Minibinder variants against Bacillota VapD

The target is virulence-associated protein VapD from Bacillota: MARKEAKHLKALYFDLRVNDLKKYFSASNPNGAYTKIRDYLVKRNFSHEQYSGYHSRYKTTDLEIFDLVREMSRELPWLALCLNHFEVTNIGANHDLMMLFEEPVLEPDIL

The starting minibinder is: PPLPSTPEAAAQEVRDQDEELRSLAEMAEIAGEMLGIAMEGVAAHGGQAPPERVRHIIRQFARVFQNLARQTEAVRRRKAAVLQ

Here is the predicted structure of the unmutated complex.
């Protein structure tokens, strides 16, 4: 049974409503909100994935993510007014399968 | 539900469950603070946020609290089973 306090790599997913961004963040540059969120998360050791996904580069707990998101809400007070959803999930086992498609090292003594 | 097979495993599971319950309580407190921050954002716009946006905020936080309550009850039920 996996413990809830066990540390995992975490993925964050969210989406923003552009009309709310225009109203509560910036009418002239609503997409600047994504830069603000990226700056916040990257400084806290997350990597930006495709779209609005972020992966923590360290193992942590849901509680620590709640604490981080609370601080993000304080730093970016417009954010809660613009979100459709924001979720955290554990990143499970990850298997890199590219070695199955790479050519084998037929002469392993070649350095 | 599968129960721990030894007294030592049972004791460790109860300690883990107690820590899980404490974390759930703290997450609920954090969610309450975040709701307050969201409502301060509404107030900063002169209370003129569209009713749809206010309803959405309230609905999302209600789902968070309901989810935390469900998780808390599930842990409590599991702990009771382990202690029997």
């Amino acid at each position: 049974m996996a413990r809830k306090e066990a540390k995992h790599l975490k993925a964050l997913y969210f989406d923003l409503r552009v009309n709310d961004l225009k109203k509560y963040f910036s009418a002239s540059n609503p997409n600047g909100a994504y830069t603000k969120i990226r700056d916040y998360l990257v400084k806290r050791n997350f990597s930006h994935e495709q779209y609005s996904g972020y992966h923590s580069r360290y193992k942590t707990t849901d509680l620590e993510i709640f604490d981080l998101v609370r601080e993000m809400s304080r730093e970016l007070p417009w954010l809660a007014l613009c979100l459709n959803h924001f979720e955290v999930t554990n990143i499970g086992a990850n298997h890199d399968l590219m070695m199955l498609f790479e050519e084998p090292v037929l002469e392993p003594d070649i350095l | 539900p599968p129960l721990p097979s030894t007294p030592e495993a049972a004791a460790q599971e109860v300690r883990d469950q107690d820590e899980e319950l404490r974390s759930l309580a703290e997450m609920a407190e954090i969610a309450g603070e975040m709701l307050g921050i969201a409502m301060e954002g509404v107030a900063a716009h002169g209370g003129q946020a569209p009713p749809e946006r206010v309803r959405h905020i309230i609905r999302q936080f209600a789902r968070v609290f309901q989810n935390l309550a469900r998780q808390t009850e599930a842990v409590r039920r599991r702990k009771a089973a382990v202690l029997q």

All structures and binding outcomes here are computational predictions, and none comes from an assay.

Step 1 is M27L+I30Y. Think of this pair as a large downgrade to predicted binding. On the binder's first helix, M27 lies against target D62, L63 and F66, and I30 against target F66, D67 and R70. The variant cannot be placed reliably on the target. A branched leucine or bulky tyrosine may fit this patch poorly, but neither is tested alone. The starting design remains the current lead.

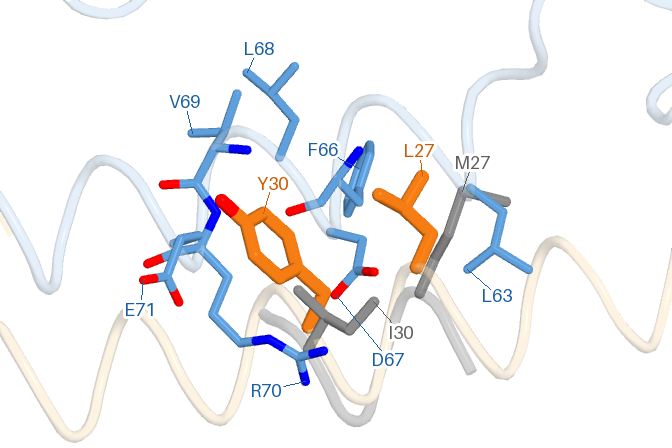
M27L+I30Y overlaid on the earlier pose near target L63, F66, D67 and R70, with old side chains gray, new ones orange and target residues blue. Throughout, dashed lines are the polar contacts of just the one model drawn; the discussion ignores those that don't recur across predictions.

Step 2 is E13G+E20L, and what happens to predicted binding is that it falls sharply. Early in the first helix, binder E13 touches target M1 and binder E20 touches target K4; after the edits, no dependable binding mode emerges. Glycine may loosen the helix, and losing acidic groups near the target's basic N-terminus may add to the cost. Both edits are dropped.

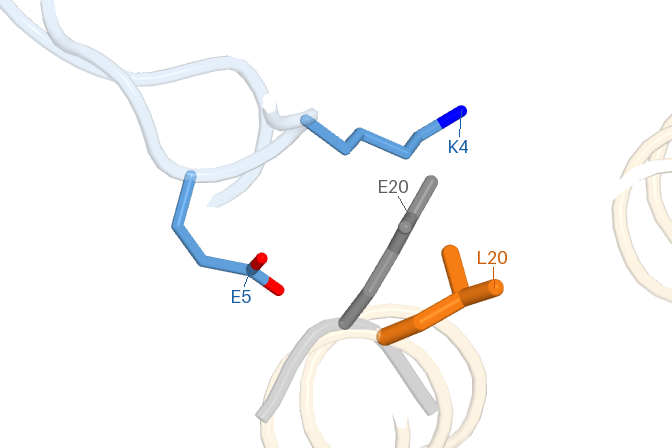
E20L overlaid on the earlier pose, beside target K4 and E5.

With E19D in step 3, the modelled association seems to hold. E19, on the binder's first helix, rests against target E5, whereas the shorter aspartate has no lasting partner. Elsewhere, binder R53 picks up target C82. A contact between acidic side chains plausibly offers little to lose. The current lead keeps E19.

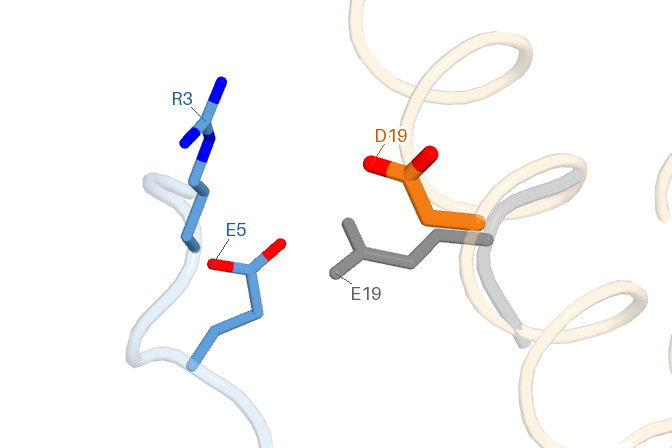
E19D with target R3 and E5.

Introduced in step 4, M27Y+M34Y is a major setback for predicted binding. Binder M27 sits against target D62, L63 and F66, and binder M34, two turns along, against target V69 and R70. With the tyrosines there is no credible docked arrangement. Rigid rings probably crowd a surface that flexible methionines can accommodate, though either edit could be responsible. Neither is kept.

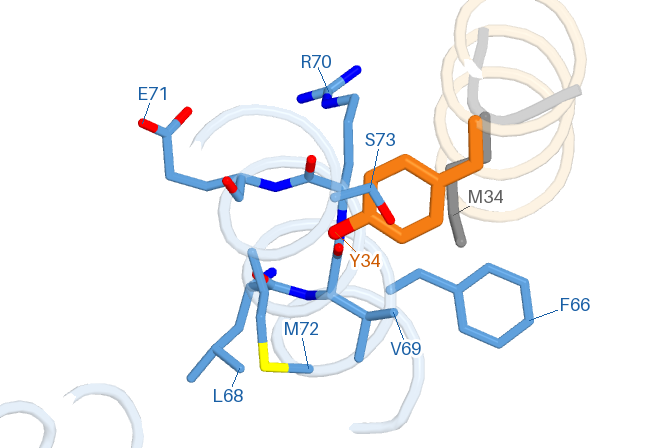
M34Y overlaid on the earlier pose, near target F66, V69, R70 and S73.

In the M34T variant of step 5, the computed bond with the target is stronger than in the current lead. Methionine presses on target V69 and R70, while threonine only grazes target R70 and S73. V64 and L68 on the binder's second helix now reach target F66, although binder E33 loses its salt bridge to target R74. The smaller residue may let the helices settle around F66. M34T is carried forward.

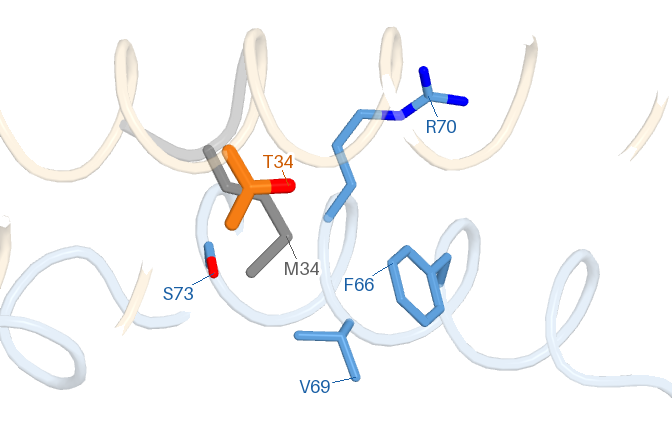
M34T with target F66, V69, R70 and S73.

As for Q71R in step 6, the binder is predicted to end up binding better. Q71, on its second helix, has no consistent contact with the target, but arginine forms a salt bridge with target D62. The longer, positively charged side chain appears to reach an acid that glutamine leaves unpaired. Q71R joins the current lead.

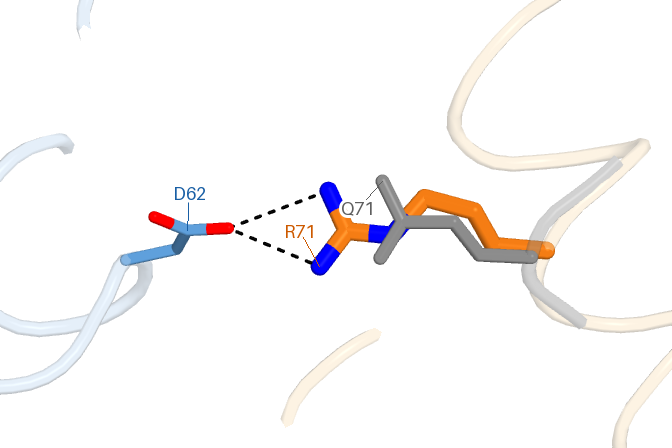
Q71R with target D62.

Step 7 is Q60K. Think of it as a downgrade to predicted binding. Q60, on the binder's second helix, only brushes target N84 and H85, while lysine donates a hydrogen bond to the N84 backbone. That apparent gain does not explain the result; one possibility is that drawing a charged amine out of water costs more than the bond returns. Q60 stays.

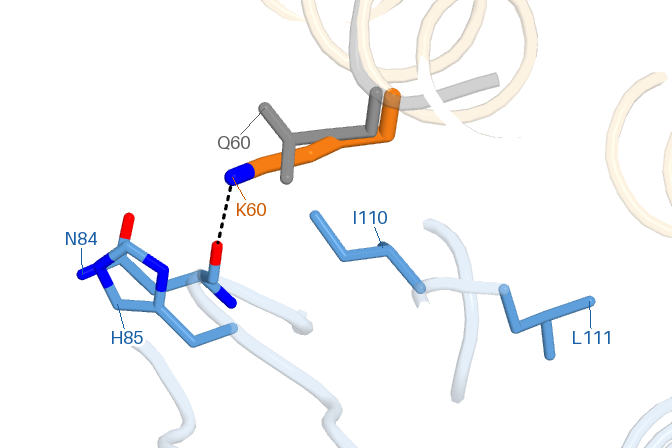
Q60K with target N84, H85, I110 and L111.

What happens to modelled binding with E33K, in step 8, is that it goes down. On the binder's first helix, E33 both leans on target R70 and forms a salt bridge with it. Lysine keeps the packing but replaces the attraction with a like charge, which suggests that the negative charge matters here. The edit is discarded.

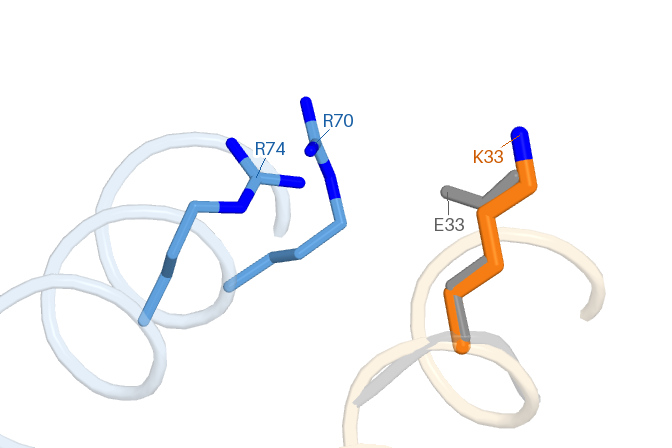
E33K with target R70 and R74.

With E20F+E26R in step 9, the predicted association seems to improve. Both edits are on the first helix. Binder E20 has no stable contact in the current lead, whereas phenylalanine lies against target K4 and E5. Binder R26 touches target L63 as the glutamate does, but brings a like charge near target R70. Binder E13 and D16 gain packing against target R3 and K4 respectively, and binder R78 comes close to the similarly charged R3. Better packing along the target's N-terminus may outweigh the repulsions, though the edits are not separated. Both are carried forward.

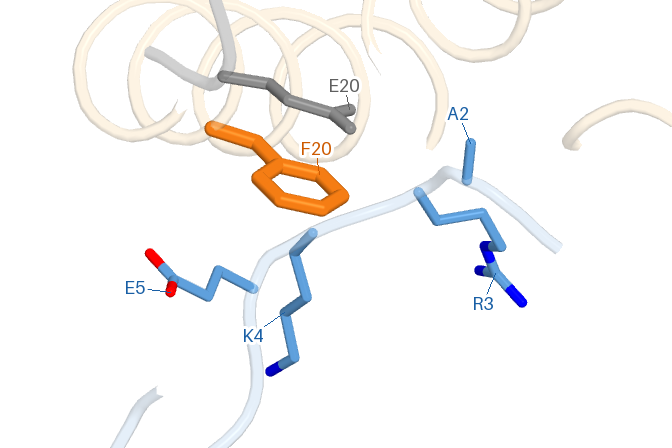
E20F with target A2, R3, K4 and E5.

Introduced into the binder in step 10, E33P+R70H is a severe setback for computed binding. Binder E33 pairs with target R70, while the binder's own R70, on the second helix, has no regular partner on the target. The variant has no trustworthy placement. Proline is the likelier cause, since it removes the acid and tends to break helices, but the pair cannot establish that. The current lead is unchanged.

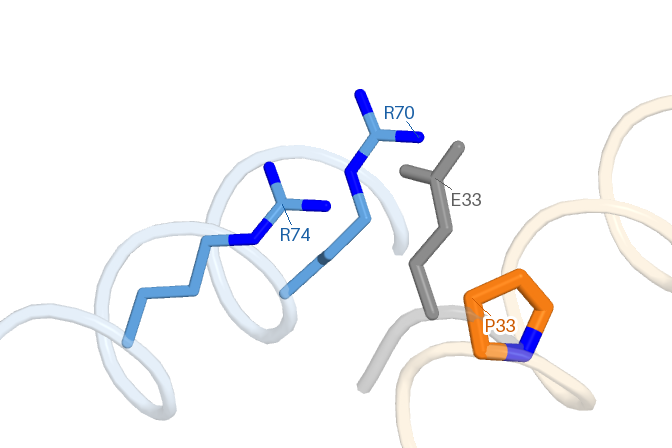
E33P with target R70 and R74.

In the E13F+R71M variant of step 11, the bond with the target is predicted to be far weaker than in the current lead. Binder E13 forms a salt bridge with target R3, and binder R71 with target D62. Neither hydrophobic replacement can pair a charge, and the position of the binder becomes uncertain. Losing these links together is a plausible explanation. Both edits are set aside.

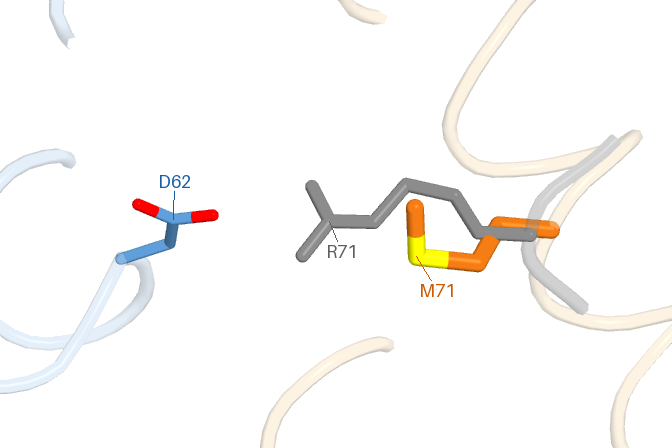
R71M overlaid on the earlier pose, beside target D62.

As for Q17M+A49V in step 12, the binder ends up with better predicted binding. On its first helix, M17 lies against target R3 as the glutamine does. In the loop between its helices, A49 hardly reaches target Y24, whereas valine sits against it. Binder I57 takes over packing against target L81 from binder H45 and R53. Added nonpolar surface may help at either site, and both edits enter the current lead.

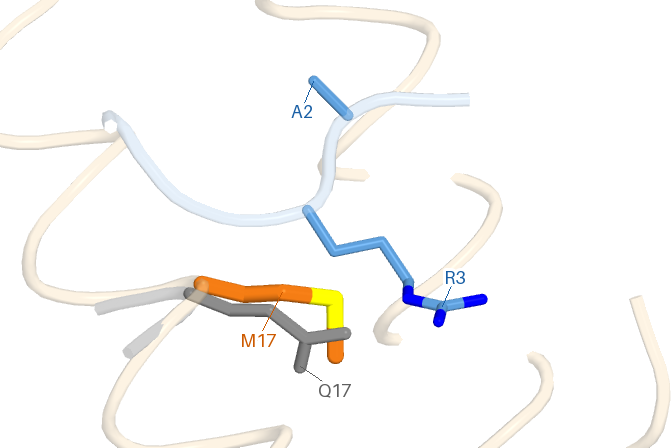
Q17M with target A2 and R3.

Step 13 is V75L+R78H. Think of the pair as neutral for predicted binding. Late in the binder's second helix, V75 skims target A2, while leucine reaches target R3. Binder H78 keeps the arginine's packing against R3 and trades a close like charge for a hydrogen bond. These contacts look more favorable, so they do not explain the flat result. Neither edit is adopted.

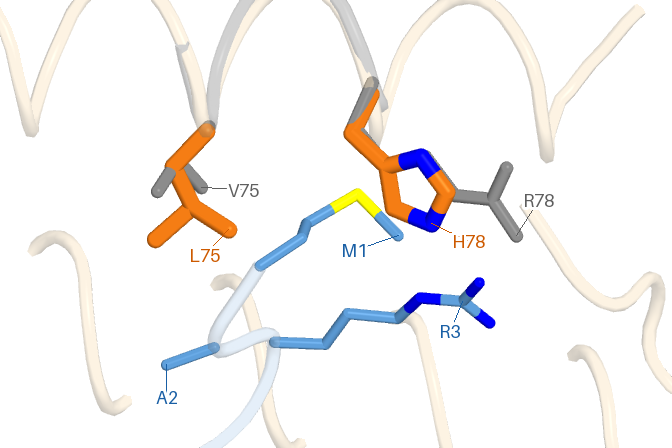
V75L+R78H with target M1, A2 and R3.

What happens with M27S+Q48W in step 14 is that expected binding goes down. Binder S27 retains target F66 but loses the methionine's contacts with target D62 and L63. In the binder's loop, Q48 makes a backbone hydrogen bond to target K23, whereas tryptophan merely grazes target K23 and Y24. Binder S23 also loses its hydrogen bond to target E5. New contacts from binder T34, F61 and V64 to the target's C-terminal I110 or L111 apparently do not compensate. Either edit may carry the cost, and both are dropped.

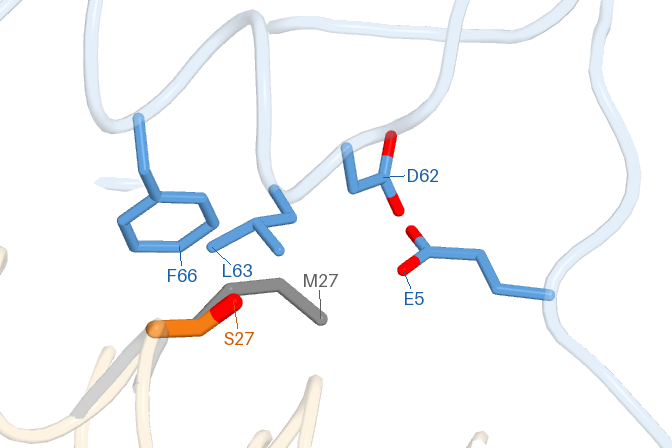
M27S with target E5, D62, L63 and F66.

With L68Q in step 15, the computed association seems to hold. L68 on the binder's second helix rests on target F66, which glutamine scarcely touches, and binder E13 loses its packing against target R3. The tolerance suggests that this leucine is a minor part of the packing around F66. The current lead retains L68.

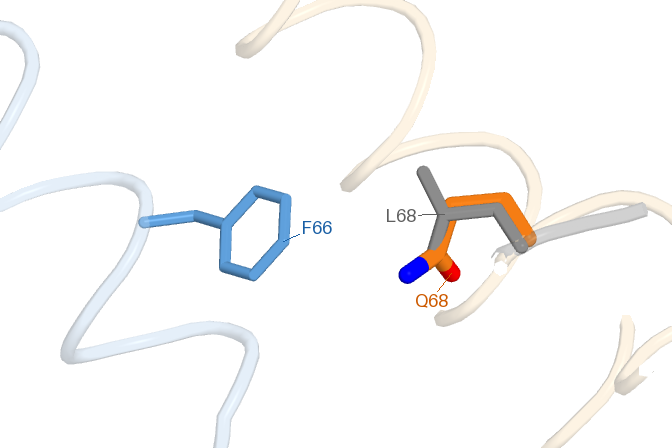
Binder edit L68Q with target F66.

Introduced in step 16, Q60D+V75I is a neutral change for predicted binding. Binder position 60 only brushes target N84 with either side chain, and isoleucine at binder position 75 extends a faint contact with target A2 to R3. Both second-helix residues stay at the fringe of the interface, which may be why little changes. Neither edit is kept.

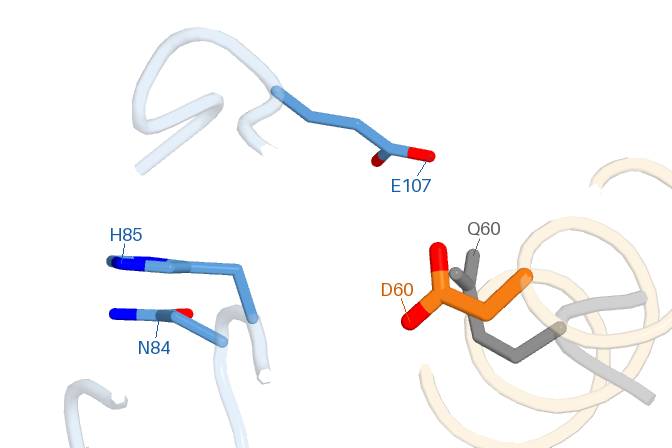
Q60D with target N84, H85 and E107.

In the V64A variant of step 17, the modelled bond with the target is about as strong as in the current lead. V64 on the binder's second helix touches target F66, and the shorter alanine loses that contact. As with binder L68, the remaining neighbors of F66 may cover it well enough. V64 stays.

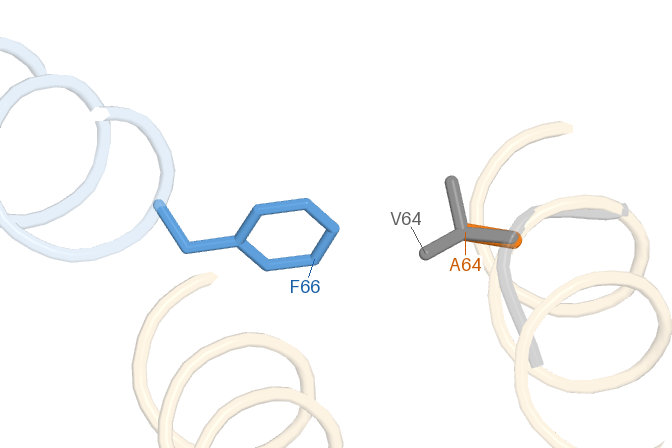
V64A with target F66.

As for F20Y in step 18, the binder is expected to bind about as well as before. Either ring at this first-helix position lies against target A2, K4 and E5, so the added hydroxyl seems to bring neither benefit nor penalty. The current lead keeps F20.

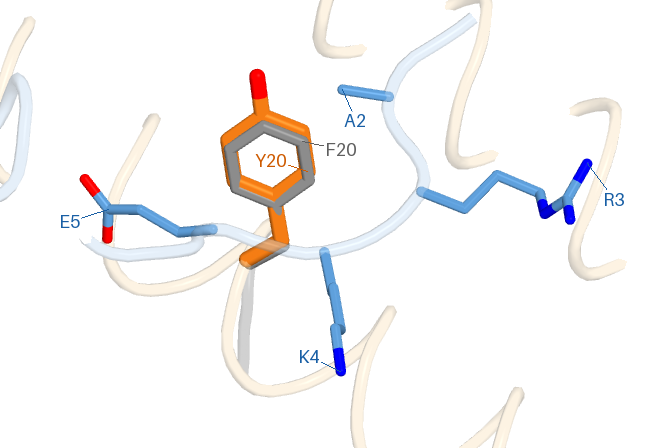
F20Y with target A2, R3, K4 and E5.

The best design overall is the one from step 12, carrying Q17M+E20F+E26R+M34T+A49V+Q71R. It has a confidently modelled interface and is predicted to bind far better than the start.

Its sequence is: PPLPSTPEAAAQEVRDMDEFLRSLARMAEIAGETLGIAMEGVAAHGGQVPPERVRHIIRQFARVFQNLARRTEAVRRRKAAVLQ

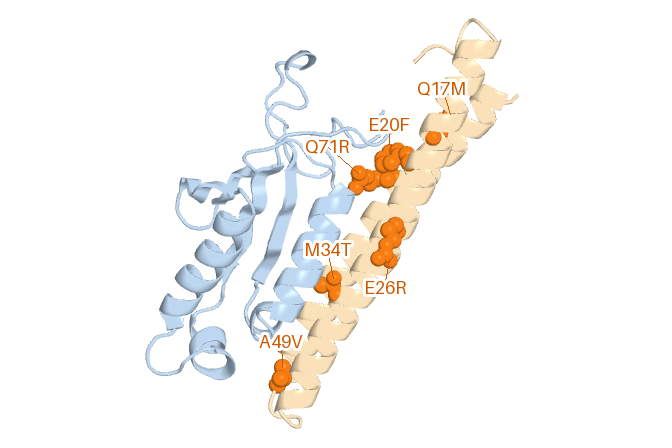
The whole final complex, with the target pale blue, the binder pale orange and the side chains that differ from the start as orange spheres.

The predictions favor a binder that covers target L63 and F66 with moderately sized nonpolar side chains, chiefly M27 and I30, with a small threonine nearby at position 34. Binder V64 and L68 join this patch, but each tolerates the replacement tried. Complementary charges flank it, and single edits support both an acid at binder position 33 for target R70 and an arginine at binder position 71 for target D62.

Along the target's N-terminus, the favored binder has an acid at 13, methionine at 17 and an aromatic ring at 20, while its loop offers valine at 49 to target Y24. These preferences rest mostly on paired edits. Binder R53 pairs with target D20 and bonds to the target backbone at L81 and L83, but its importance is untested.

The predictions argue against lysine at binder positions 33 and 60. With less certainty about the individual edits, they also disfavor tyrosines at 27, 30 and 34, shrinking M27, putting glycine or proline in the first helix, and replacing salt-bridging residues with hydrophobic ones.